# Mutating a nanobody against a DUF4157 domain-containing protein

Target, a DUF4157 domain-containing protein or one domain of it: MKIVQNKLIPPKGFIAITLFGVVFARKELNETSKNHEAIHVKQGNEMLWVFFYLWYCIEWLIRLIQYRDKMLAYYNISFEREAYINQLDDEYLIKRKLFSWIKYL

Starting nanobody: QVQLVESGGGLVQPGGSLRLSCAASGFIRFILFMGWYRQAPGKQRELVARFIVGGGPDYADSVKGRFTISGDNAKNTVYLQMNSLKPEDTAVYYCNALAIPYDRGNRAYNYWGQGTQVTVSS

Folding the sequences together gives this model.
Amino acid sequence: MKIVQNKLIPPKGFIAITLFGVVFARKELNETSKNHEAIHVKQGNEMLWVFFYLWYCIEWLIRLIQYRDKMLAYYNISFEREAYINQLDDEYLIKRKLFSWIKYL
Amino acid sequence: QVQLVESGGGLVQPGGSLRLSCAASGFIRFILFMGWYRQAPGKQRELVARFIVGGGPDYADSVKGRFTISGDNAKNTVYLQMNSLKPEDTAVYYCNALAIPYDRGNRAYNYWGQGTQVTVSS
């Protein structure tokens, strides 16, 4: 997993974003944040990145209709549920099966 | 001001049962998940069971079929029914939740309880 530390990406108010297998961070990531973004790299890779972004956007819109709140929609995207729930498990990436995000729909 | 309060721990003989509860209190906007971790002496903290609000339960392989997690969303409370307890289940059990409080914006935070001791011994 490649991490690019910079002052431009992601926008202020966010610490890191994963784009096409590269993690862009505004400051040095702790182990929890590294694990969170590494889970997204696994998700993106198995979905060939284009489908990852398409599904992410579609699900965010569905969750936005469901919760009527942008941040609740974000936290309840299946990809984000998987990442937040498992970011504290140091061994999760080793034991993760393909398409594990489906369990978090 | 969000607090997790565990209860239900204690001493029990092998084959016995205990029921743990964890109530989340404070000004809580939304709970994303709640569950339990445990830590035995000399070992790392491990996941036991987790209840995802809007989803379902998730269990460690070592407790499947013996432990049942359930939740009461109206009371912000999660329960762990532990049956067929074994000496290797002896540990401090910690409640954990990912929740969004009202008074700190829209960001979710991890909260931990103080822990409750479960001892399985003859």
């Amino acid at each position: 997993m490649k991490i690019v530390q910079n002052k431009l990406i992601p926008p202020k108010g966010f610490i890191a974003i994963t784009l096409f297998g590269v993690v862009f961070a505004r400051k040095e990531l702790n182990e929890t944040s590294k694990n969170h973004e590494a889970i997204h790299v696994k998700q993106g890779n198995e979905m060939l990145w284009v489908f990852f972004y398409l599904w992410y956007c579609i699900e965010w819109l569905i969750r936005l209709i469901q919760y009527r709140d942008k941040m609740l929609a974000y936290y309840n995207i299946s990809f984000e549920r998987e990442a937040y729930i498992n970011q504290l498990d140091d061994e999760y990436l080793i034991k993760r099966k393909l398409f594990s995000w489906i369990k978090y729909l | 001001q969000v607090q997790l309060v565990e209860s239900g721990g204690g001493l029990v003989q092998p084959g016995g049962s205990l029921r743990l509860s964890c109530a989340a209190s404070g000004f809580i906007r939304f709970i994303l998940f709640m569950g339990w971790y445990r830590q035995a002496p000399g070992k790392q903290r491990e996941l036991v069971a987790r209840f995802i609000v809007g989803g379902g339960p998730d269990y460690a392989d070592s407790v499947k079929g013996r432990f049942t997690i359930s939740g009461d969303n109206a009371k912000n409370t999660v329960y762990l029914q532990m049956n067929s307890l074994k000496p290797e289940d002896t540990a401090v059990y910690y409640c954990n939740a990912l929740a969004i409080p009202y008074d700190r914006g829209n960001r979710a935070y991890n909260y931990w309880g103080q822990g409750t001791q479960v001892t399985v011994s003859s």

The site on the target is mostly helical. At the start, the binder's CDR1 loop meets target Tyr67, Asp69, Leu72, Tyr75 and Ile85. CDR2 reaches target Ile85, Asn86 and Tyr104, and CDR3 lies against target Met71, Tyr75 and Tyr84. Residues are numbered sequentially along each chain, not by an antibody scheme.

All structures and binding outcomes here are computed, not measured. Each design is made from the best sequence so far, called the parent sequence, and compared with it. Mutations are always in the binder.

## Design 1: L32F and F33H

If L32F with F33H is tested, it is expected to come out behind the parent sequence. In the parent's CDR1, Leu32 rests on target Tyr75 and Phe33 on target Ile85. The mutant cannot be placed reliably, so its contacts are unknown. Crowding at 32 or a more polar ring at 33 could be responsible, and both mutations are dropped.

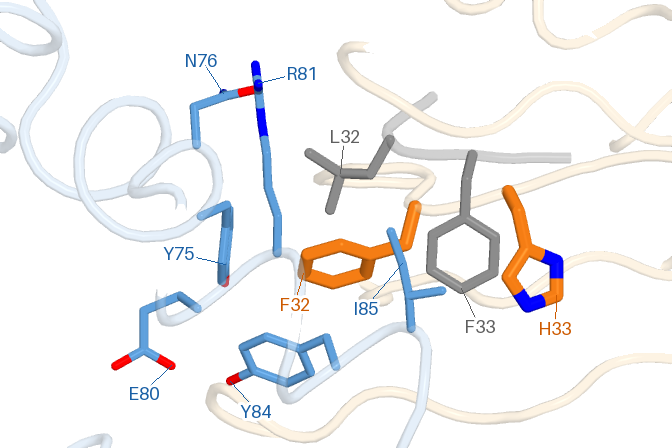
L32F and F33H near target Tyr75, Tyr84 and Ile85, with old side chains in gray, new ones in orange and target residues in blue. These views use one predicted model apiece and draw its polar contacts as dashes; a bond that most other predictions lack is treated as absent in the text.

## Design 2: G55L

With G55L, the binder's predicted hold on the target tightens. Gly55 in CDR2 has no lasting contact, whereas leucine lies against target Arg81 and Tyr104. Its nonpolar side chain plausibly suits the arginine's hydrocarbon stem and the tyrosine ring.

Elsewhere, binder Phe33 gains target Tyr84, and framework Trp112 gains target Leu88. Binder Phe30 leaves target Tyr67, binder Ile52 leaves target Tyr104, and binder Arg50 loses its hydrogen bond to target Asn86. G55L joins the parent sequence.

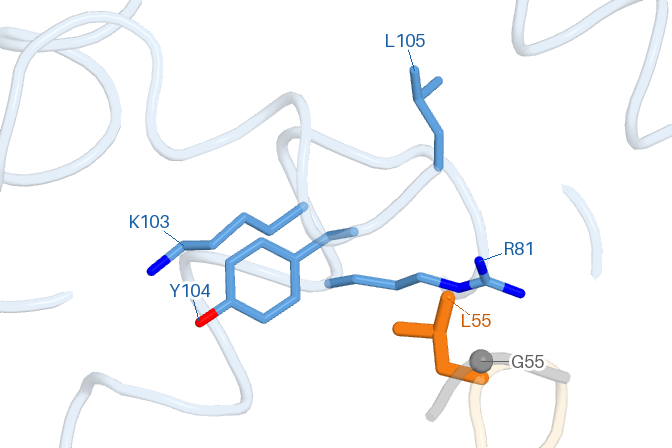
G55L with target Arg81, Lys103, Tyr104 and Leu105.

## Design 3: F33Y and L55I

Model output for F33Y with L55I: essentially unaltered binding. Isoleucine at 55 meets target Arg81 and Tyr104 as leucine does, suggesting that either branched shape serves. The ring at 33 keeps target Ile85 but gives up Tyr84, while binder Phe30 regains target Tyr67. The parent sequence stays.

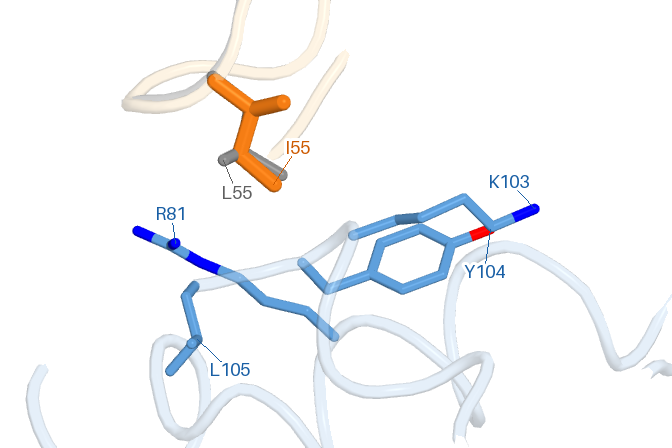
L55I with target Arg81 and Tyr104.

## Design 4: F33Y and R104E

Within the binder, F33Y and R104E leave predicted affinity about where it is. Tyr33 again retains target Ile85 and loses Tyr84. CDR3 position 104 has no stable target contact as arginine or glutamate, which may be why the charge reversal is tolerated. Neither mutation is adopted here.

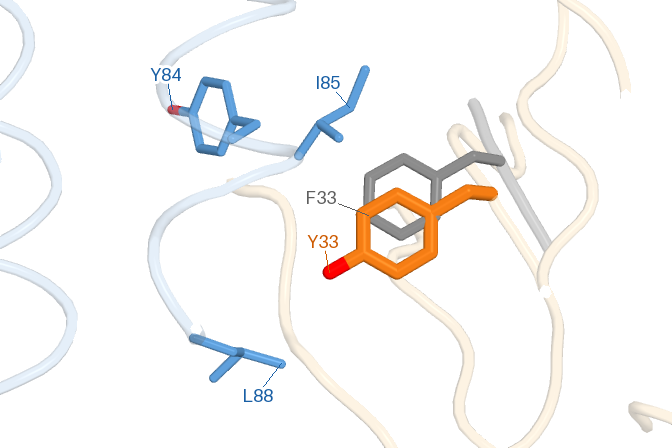
F33Y with target Tyr84, Ile85 and Leu88.

## Design 5: R50Y and N106I

In the prediction, the R50Y and N106I mutant looks like a wash. Arg50 in CDR2 leans on target Ile85 and hydrogen-bonds to its backbone. Tyrosine keeps the packing and loses that bond, but touches and hydrogen-bonds to target Tyr104. CDR3 position 106 meets target Met71 with either side chain.

Framework Tyr37 now bonds to the target Ile85 backbone and reaches Leu88. Binder Ile52 regains target Tyr104, while binder Leu55 loses target Arg81. The exchanges appear to cancel, and the parent sequence stands.

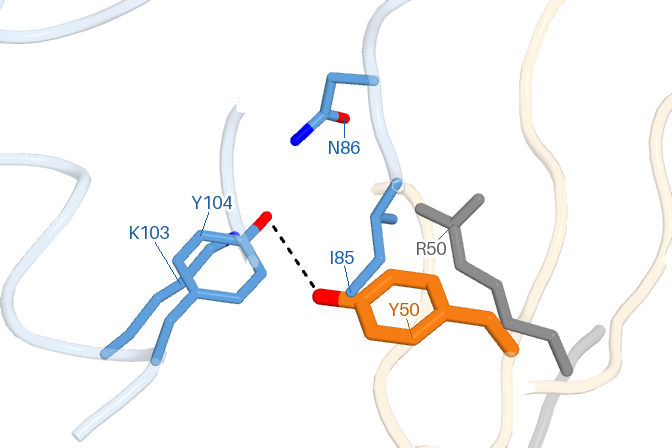
R50Y with target Ile85, Asn86 and Tyr104.

## Design 6: R29Y and F30Y

As far as predicted binding goes, R29Y with F30Y is beneficial. In CDR1, the salt bridge from Arg29 to target Asp69 gives way to a tyrosine that hydrogen-bonds to Asp69 and lies against both it and Leu72. Position 30 stays on target Leu72, and binder Phe33 loses target Tyr84.

Tyr29 may help by keeping a polar link while covering more nonpolar surface, although the mutations are not tested separately. Both are carried forward.

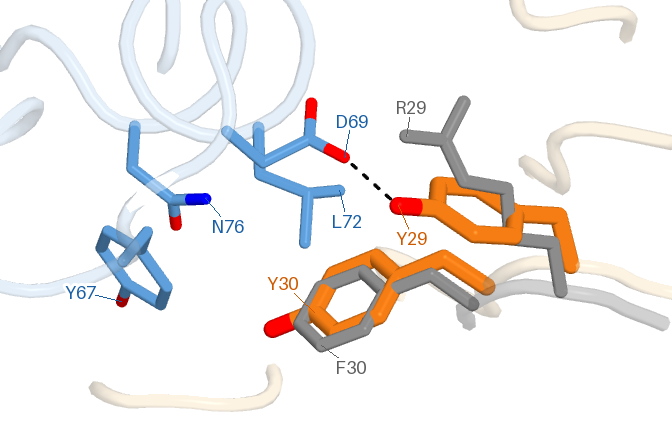
R29Y and F30Y with target Tyr67, Asp69, Leu72 and Asn76.

## Design 7: R50S

If R50S is tested, it is expected to trail the parent sequence. Serine still touches target Ile85 but lacks arginine's hydrogen bond to that backbone, and binder Tyr29 loses target Leu72. As in the R50Y design, binder Tyr37 picks up target Ile85 and Leu88, and binder Ile52 picks up target Tyr104. Unlike tyrosine, the short serine makes no new contact of its own, which may explain the different outcomes. Arg50 stays.

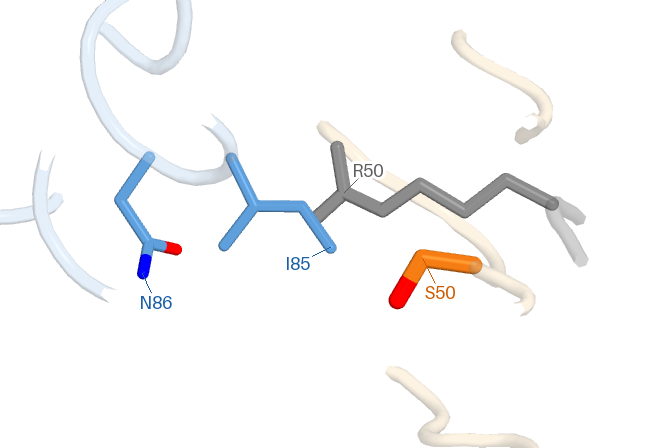
R50S with target Ile85 and Asn86.

## Design 8: Y30I and N106M

With Y30I and N106M, the modelled hold loosens sharply. In the parent sequence, Tyr30 sits on target Leu72 and Asn106 on target Met71; the mutant has no dependable bound arrangement. Because an earlier design tolerates isoleucine at 106, losing the ring at 30 is the likelier cause, though methionine may contribute. Neither is kept.

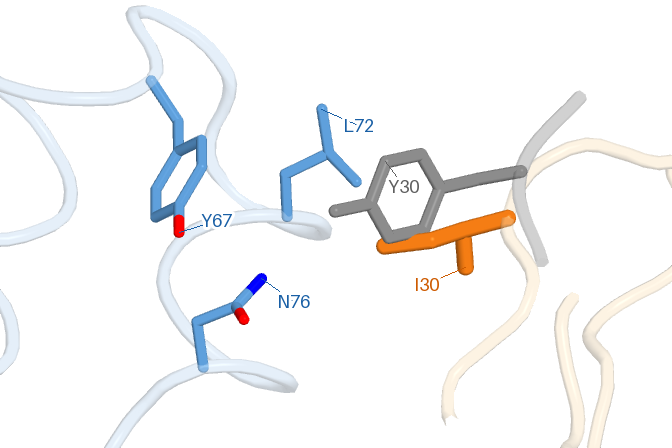
Y30I with target Tyr67, Leu72 and Asn76.

## Design 9: G54H

Model output for G54H: impaired binding. Gly54 in CDR2 only grazes target Arg81, while histidine forms a hydrogen bond to target Tyr67. The contacts do not explain the decline, but they show that an added hydrogen bond need not improve a design. G54H is dropped.

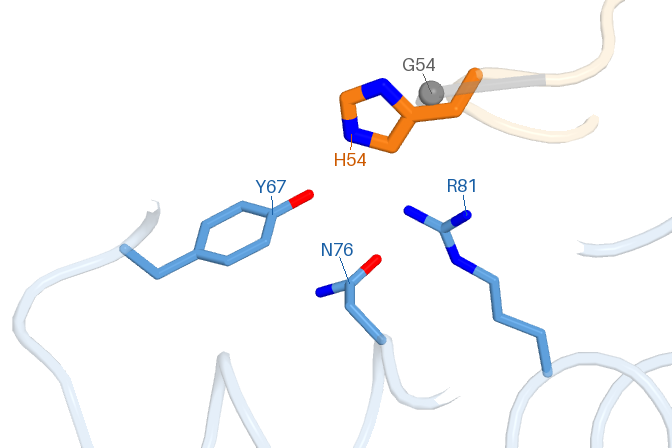
G54H with target Tyr67, Asn76 and Arg81.

## Design 10: Y30G and I100K

Within the binder, Y30G and I100K greatly decrease computed affinity. The parent's Tyr30 covers target Leu72 and its CDR3 Ile100 covers target Tyr75, but the mutant's placement is too uncertain to read. Glycine removes a ring, and lysine brings charge to a hydrophobic contact. Either could be costly, and both are discarded.

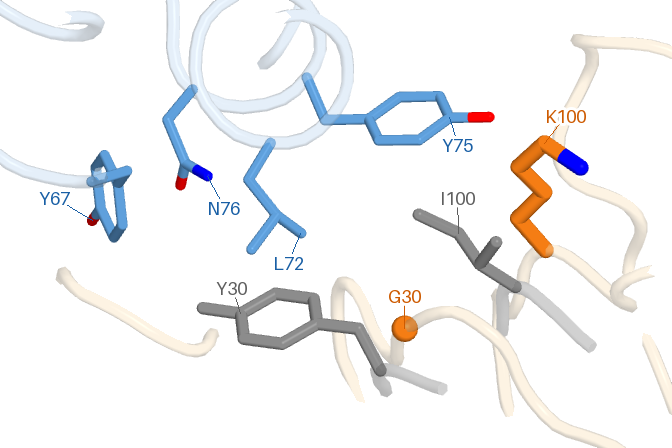
Y30G and I100K with target Leu72, Tyr75 and Asn76.

## Design 11: L98M and I100L

As modelled, the L98M and I100L mutant looks about even with the parent sequence. In CDR3, position 98 stays against target Tyr84 and position 100 against target Tyr75, so nonpolar side chains of similar size seem interchangeable here. Binder Tyr30 adds a hydrogen bond to target Asn76, and binder Phe33 regains target Tyr84, without clear benefit. The parent is retained.

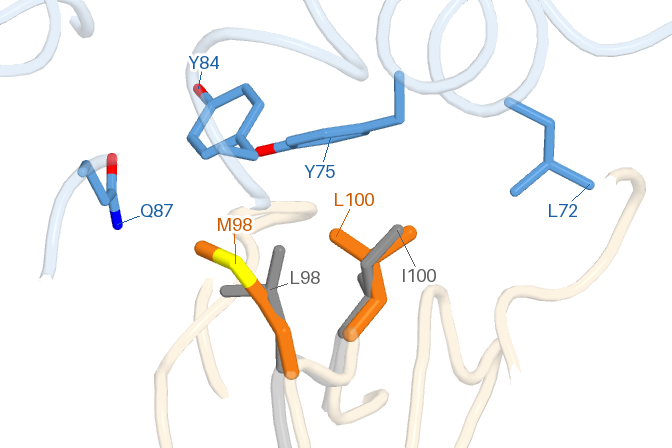
L98M and I100L with target Leu72, Tyr75, Tyr84 and Gln87.

## Design 12: Y30Q and A108D

For predicted binding, Y30Q with A108D is strongly detrimental. In the parent sequence, Tyr30 touches target Leu72, while Ala108 in CDR3 nestles against target Tyr75 and hydrogen-bonds to it through its own backbone. No trustworthy complex emerges for the mutant. Aspartate may be too large or too charged for that spot, and position 30 again loses its ring. Neither mutation goes forward.

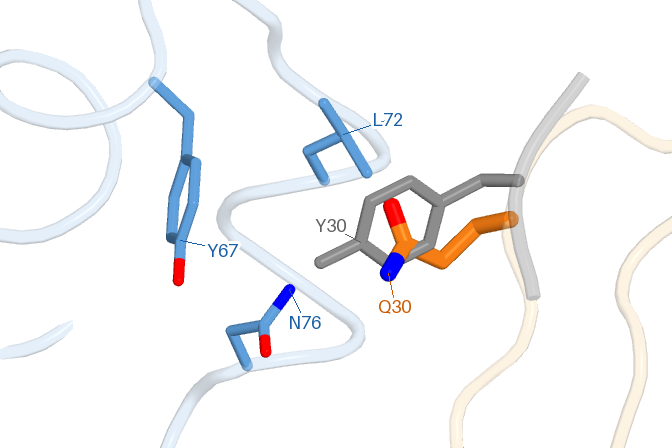
Y30Q with target Tyr67, Leu72 and Asn76.

## Design 13: L55D and N110T

If L55D with N110T is tested, it is predicted to fall behind the parent sequence. Asp55 forms a salt bridge with target Arg81 in place of leucine's packing against Arg81 and Tyr104. In CDR3, Asn110 brushes target Gln87 and Leu88, and threonine brushes only Gln87. That change looks minor, so the likelier reading is that charge pairing at 55 does not repay the lost nonpolar contact. Both are dropped.

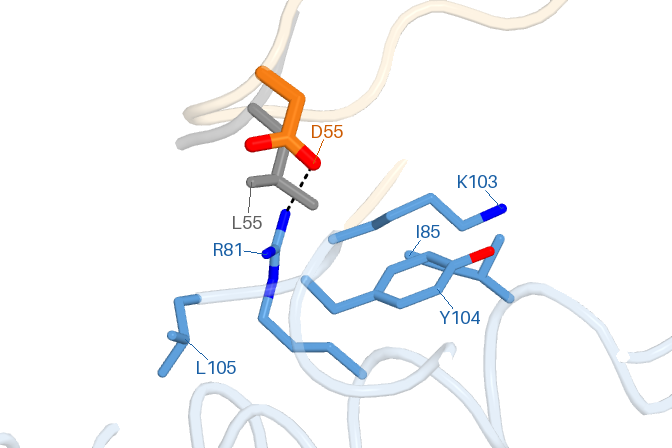
L55D with target Arg81, Ile85 and Tyr104.

## Design 14: F33Y and I100V

With F33Y and I100V, the computed hold tightens. Position 33 stays on target Ile85 and position 100 on target Tyr75. The changes are nearby: binder Tyr30 gains target Tyr75 and a hydrogen bond to Asn76, binder Leu32 gains target Tyr84, and binder Arg50 loses its packing against target Ile85.

The earlier F33Y designs are neutral, so the smaller valine may be letting CDR1 settle closer. The parent sequence has changed since then, however, and neither mutation can take sole credit. Both are carried forward.

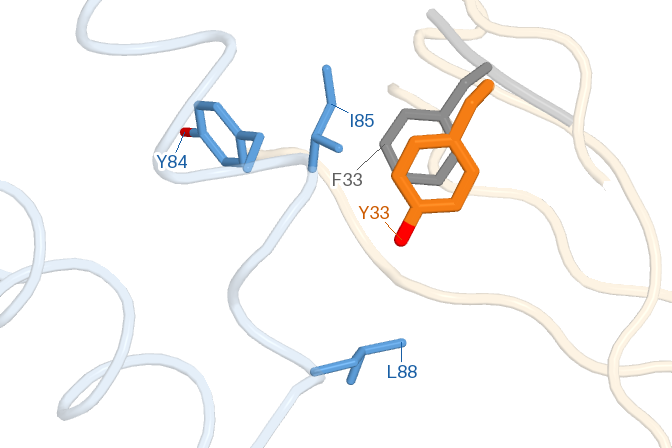
F33Y beside target Tyr84, Ile85 and Leu88.

## Design 15: V100W

Model output for V100W: severely impaired binding. Tryptophan contacts target Tyr75 as valine does, and binder Asn106 newly reaches target Gly13 and Phe14, but binder Leu32 loses target Tyr84. Since isoleucine, leucine and valine are all accommodated at 100, the bulky indole probably disturbs the fit of the surrounding loops. Val100 stays.

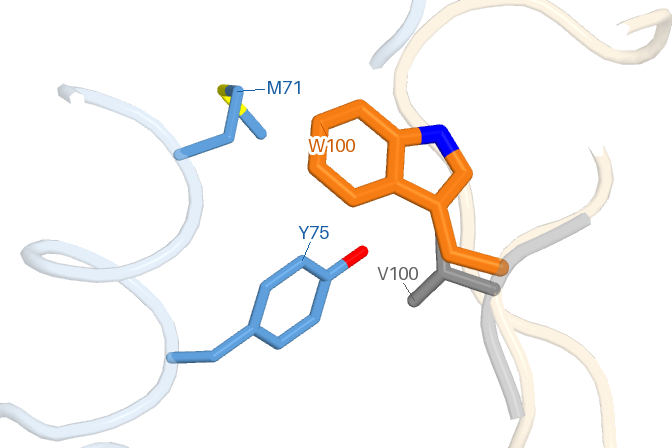
V100W with target Met71 and Tyr75.

## Design 16: G54P and N110Q

Within the binder, G54P and N110Q increase predicted affinity. Proline sits against target Arg81, which glycine only skims. Position 110 contacts target Leu88 in both the current parent and the mutant, and binder Tyr29 renews its packing against target Asp69.

Compact proline may fit and stiffen CDR2 in a way histidine does not, though glutamine could share the credit. Both enter the parent sequence.

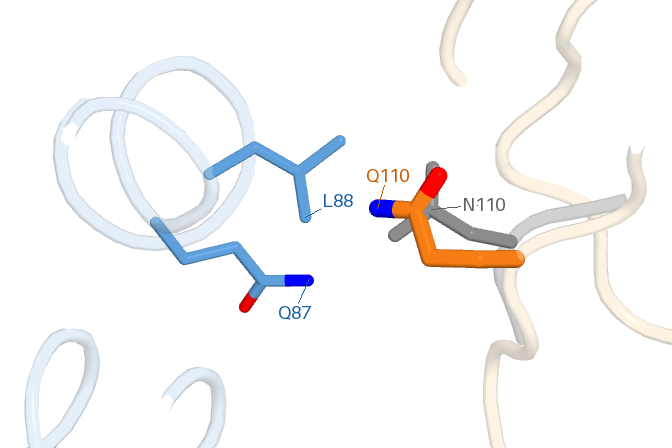
N110Q with target Gln87 and Leu88.

## Design 17: L98F and R107I

As modelled, the L98F and R107I mutant looks like a large step backward. Phenylalanine keeps leucine's contact with target Tyr84. In CDR3, Arg107 rests on target Ile15, whereas isoleucine loses that contact and merely grazes target Tyr75.

Binder Tyr30, Leu32 and Trp112 also lose target Tyr75, Tyr84 and Leu88, respectively. Extra bulk at 98 or shorter reach at 107 could explain this spread of losses. Neither mutation is kept.

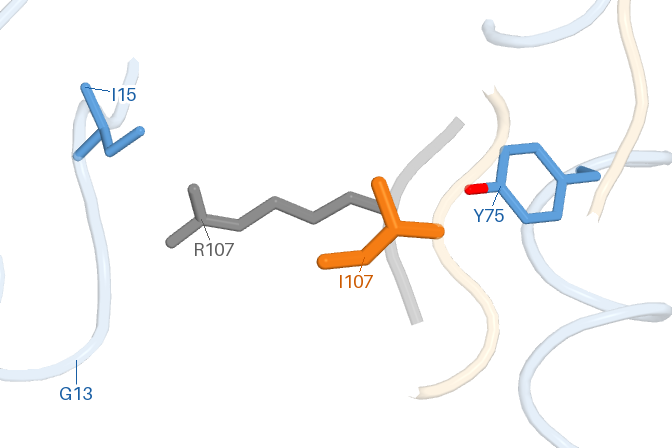
R107I with target Gly13, Ile15 and Tyr75.

## The final sequence

The best design overall is design 16: QVQLVESGGGLVQPGGSLRLSCAASGFIYYILYMGWYRQAPGKQRELVARFIVPLGPDYADSVKGRFTISGDNAKNTVYLQMNSLKPEDTAVYYCNALAVPYDRGNRAYQYWGQGTQVTVSS

It carries R29Y, F30Y, F33Y, G54P, G55L, I100V and N110Q. It is predicted to bind far better than the starting nanobody, and its interface is modelled with confidence.

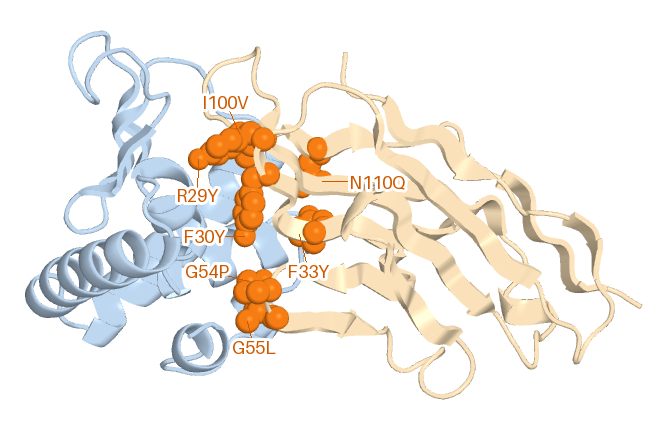
The whole final complex, with the target in pale blue, the binder in pale orange and side chains that differ from the start as orange spheres.

## What this target wants from a binder

The predictions favor nonpolar coverage of the target's helical Leu72, Tyr75, Tyr84 and Ile85, supported by hydrogen bonds. In CDR1, they favor tyrosines at 29 and 30, which together cover target Met71, Leu72 and Tyr75 and bond to Asp69 and Asn76. Binder Leu32 spans target Tyr75 and Tyr84, and either phenylalanine or tyrosine at 33 suits target Ile85.

In CDR2, the clearest gain from a single mutation is leucine at 55, against target Arg81 and Tyr104; isoleucine appears to serve too. Proline is favored at 54, at least alongside binder Gln110. Position 50 seems to need a long hydrogen-bonding side chain, such as arginine or tyrosine.

In CDR3, the predictions favor modest nonpolar residues at 98 and 100, facing target Tyr84 and Tyr75. The best design also keeps Ala108 on target Tyr75 and Arg107 on target Ile15, with binder Gln110 and framework Trp112 covering target Leu88.

They argue directly against serine at 50, histidine at 54 and especially tryptophan at 100. With less certainty, because the mutations come in pairs, they disfavor losing the ring at 30, placing charge at 55, 100 or 108, and the combinations L32F with F33H and L98F with R107I.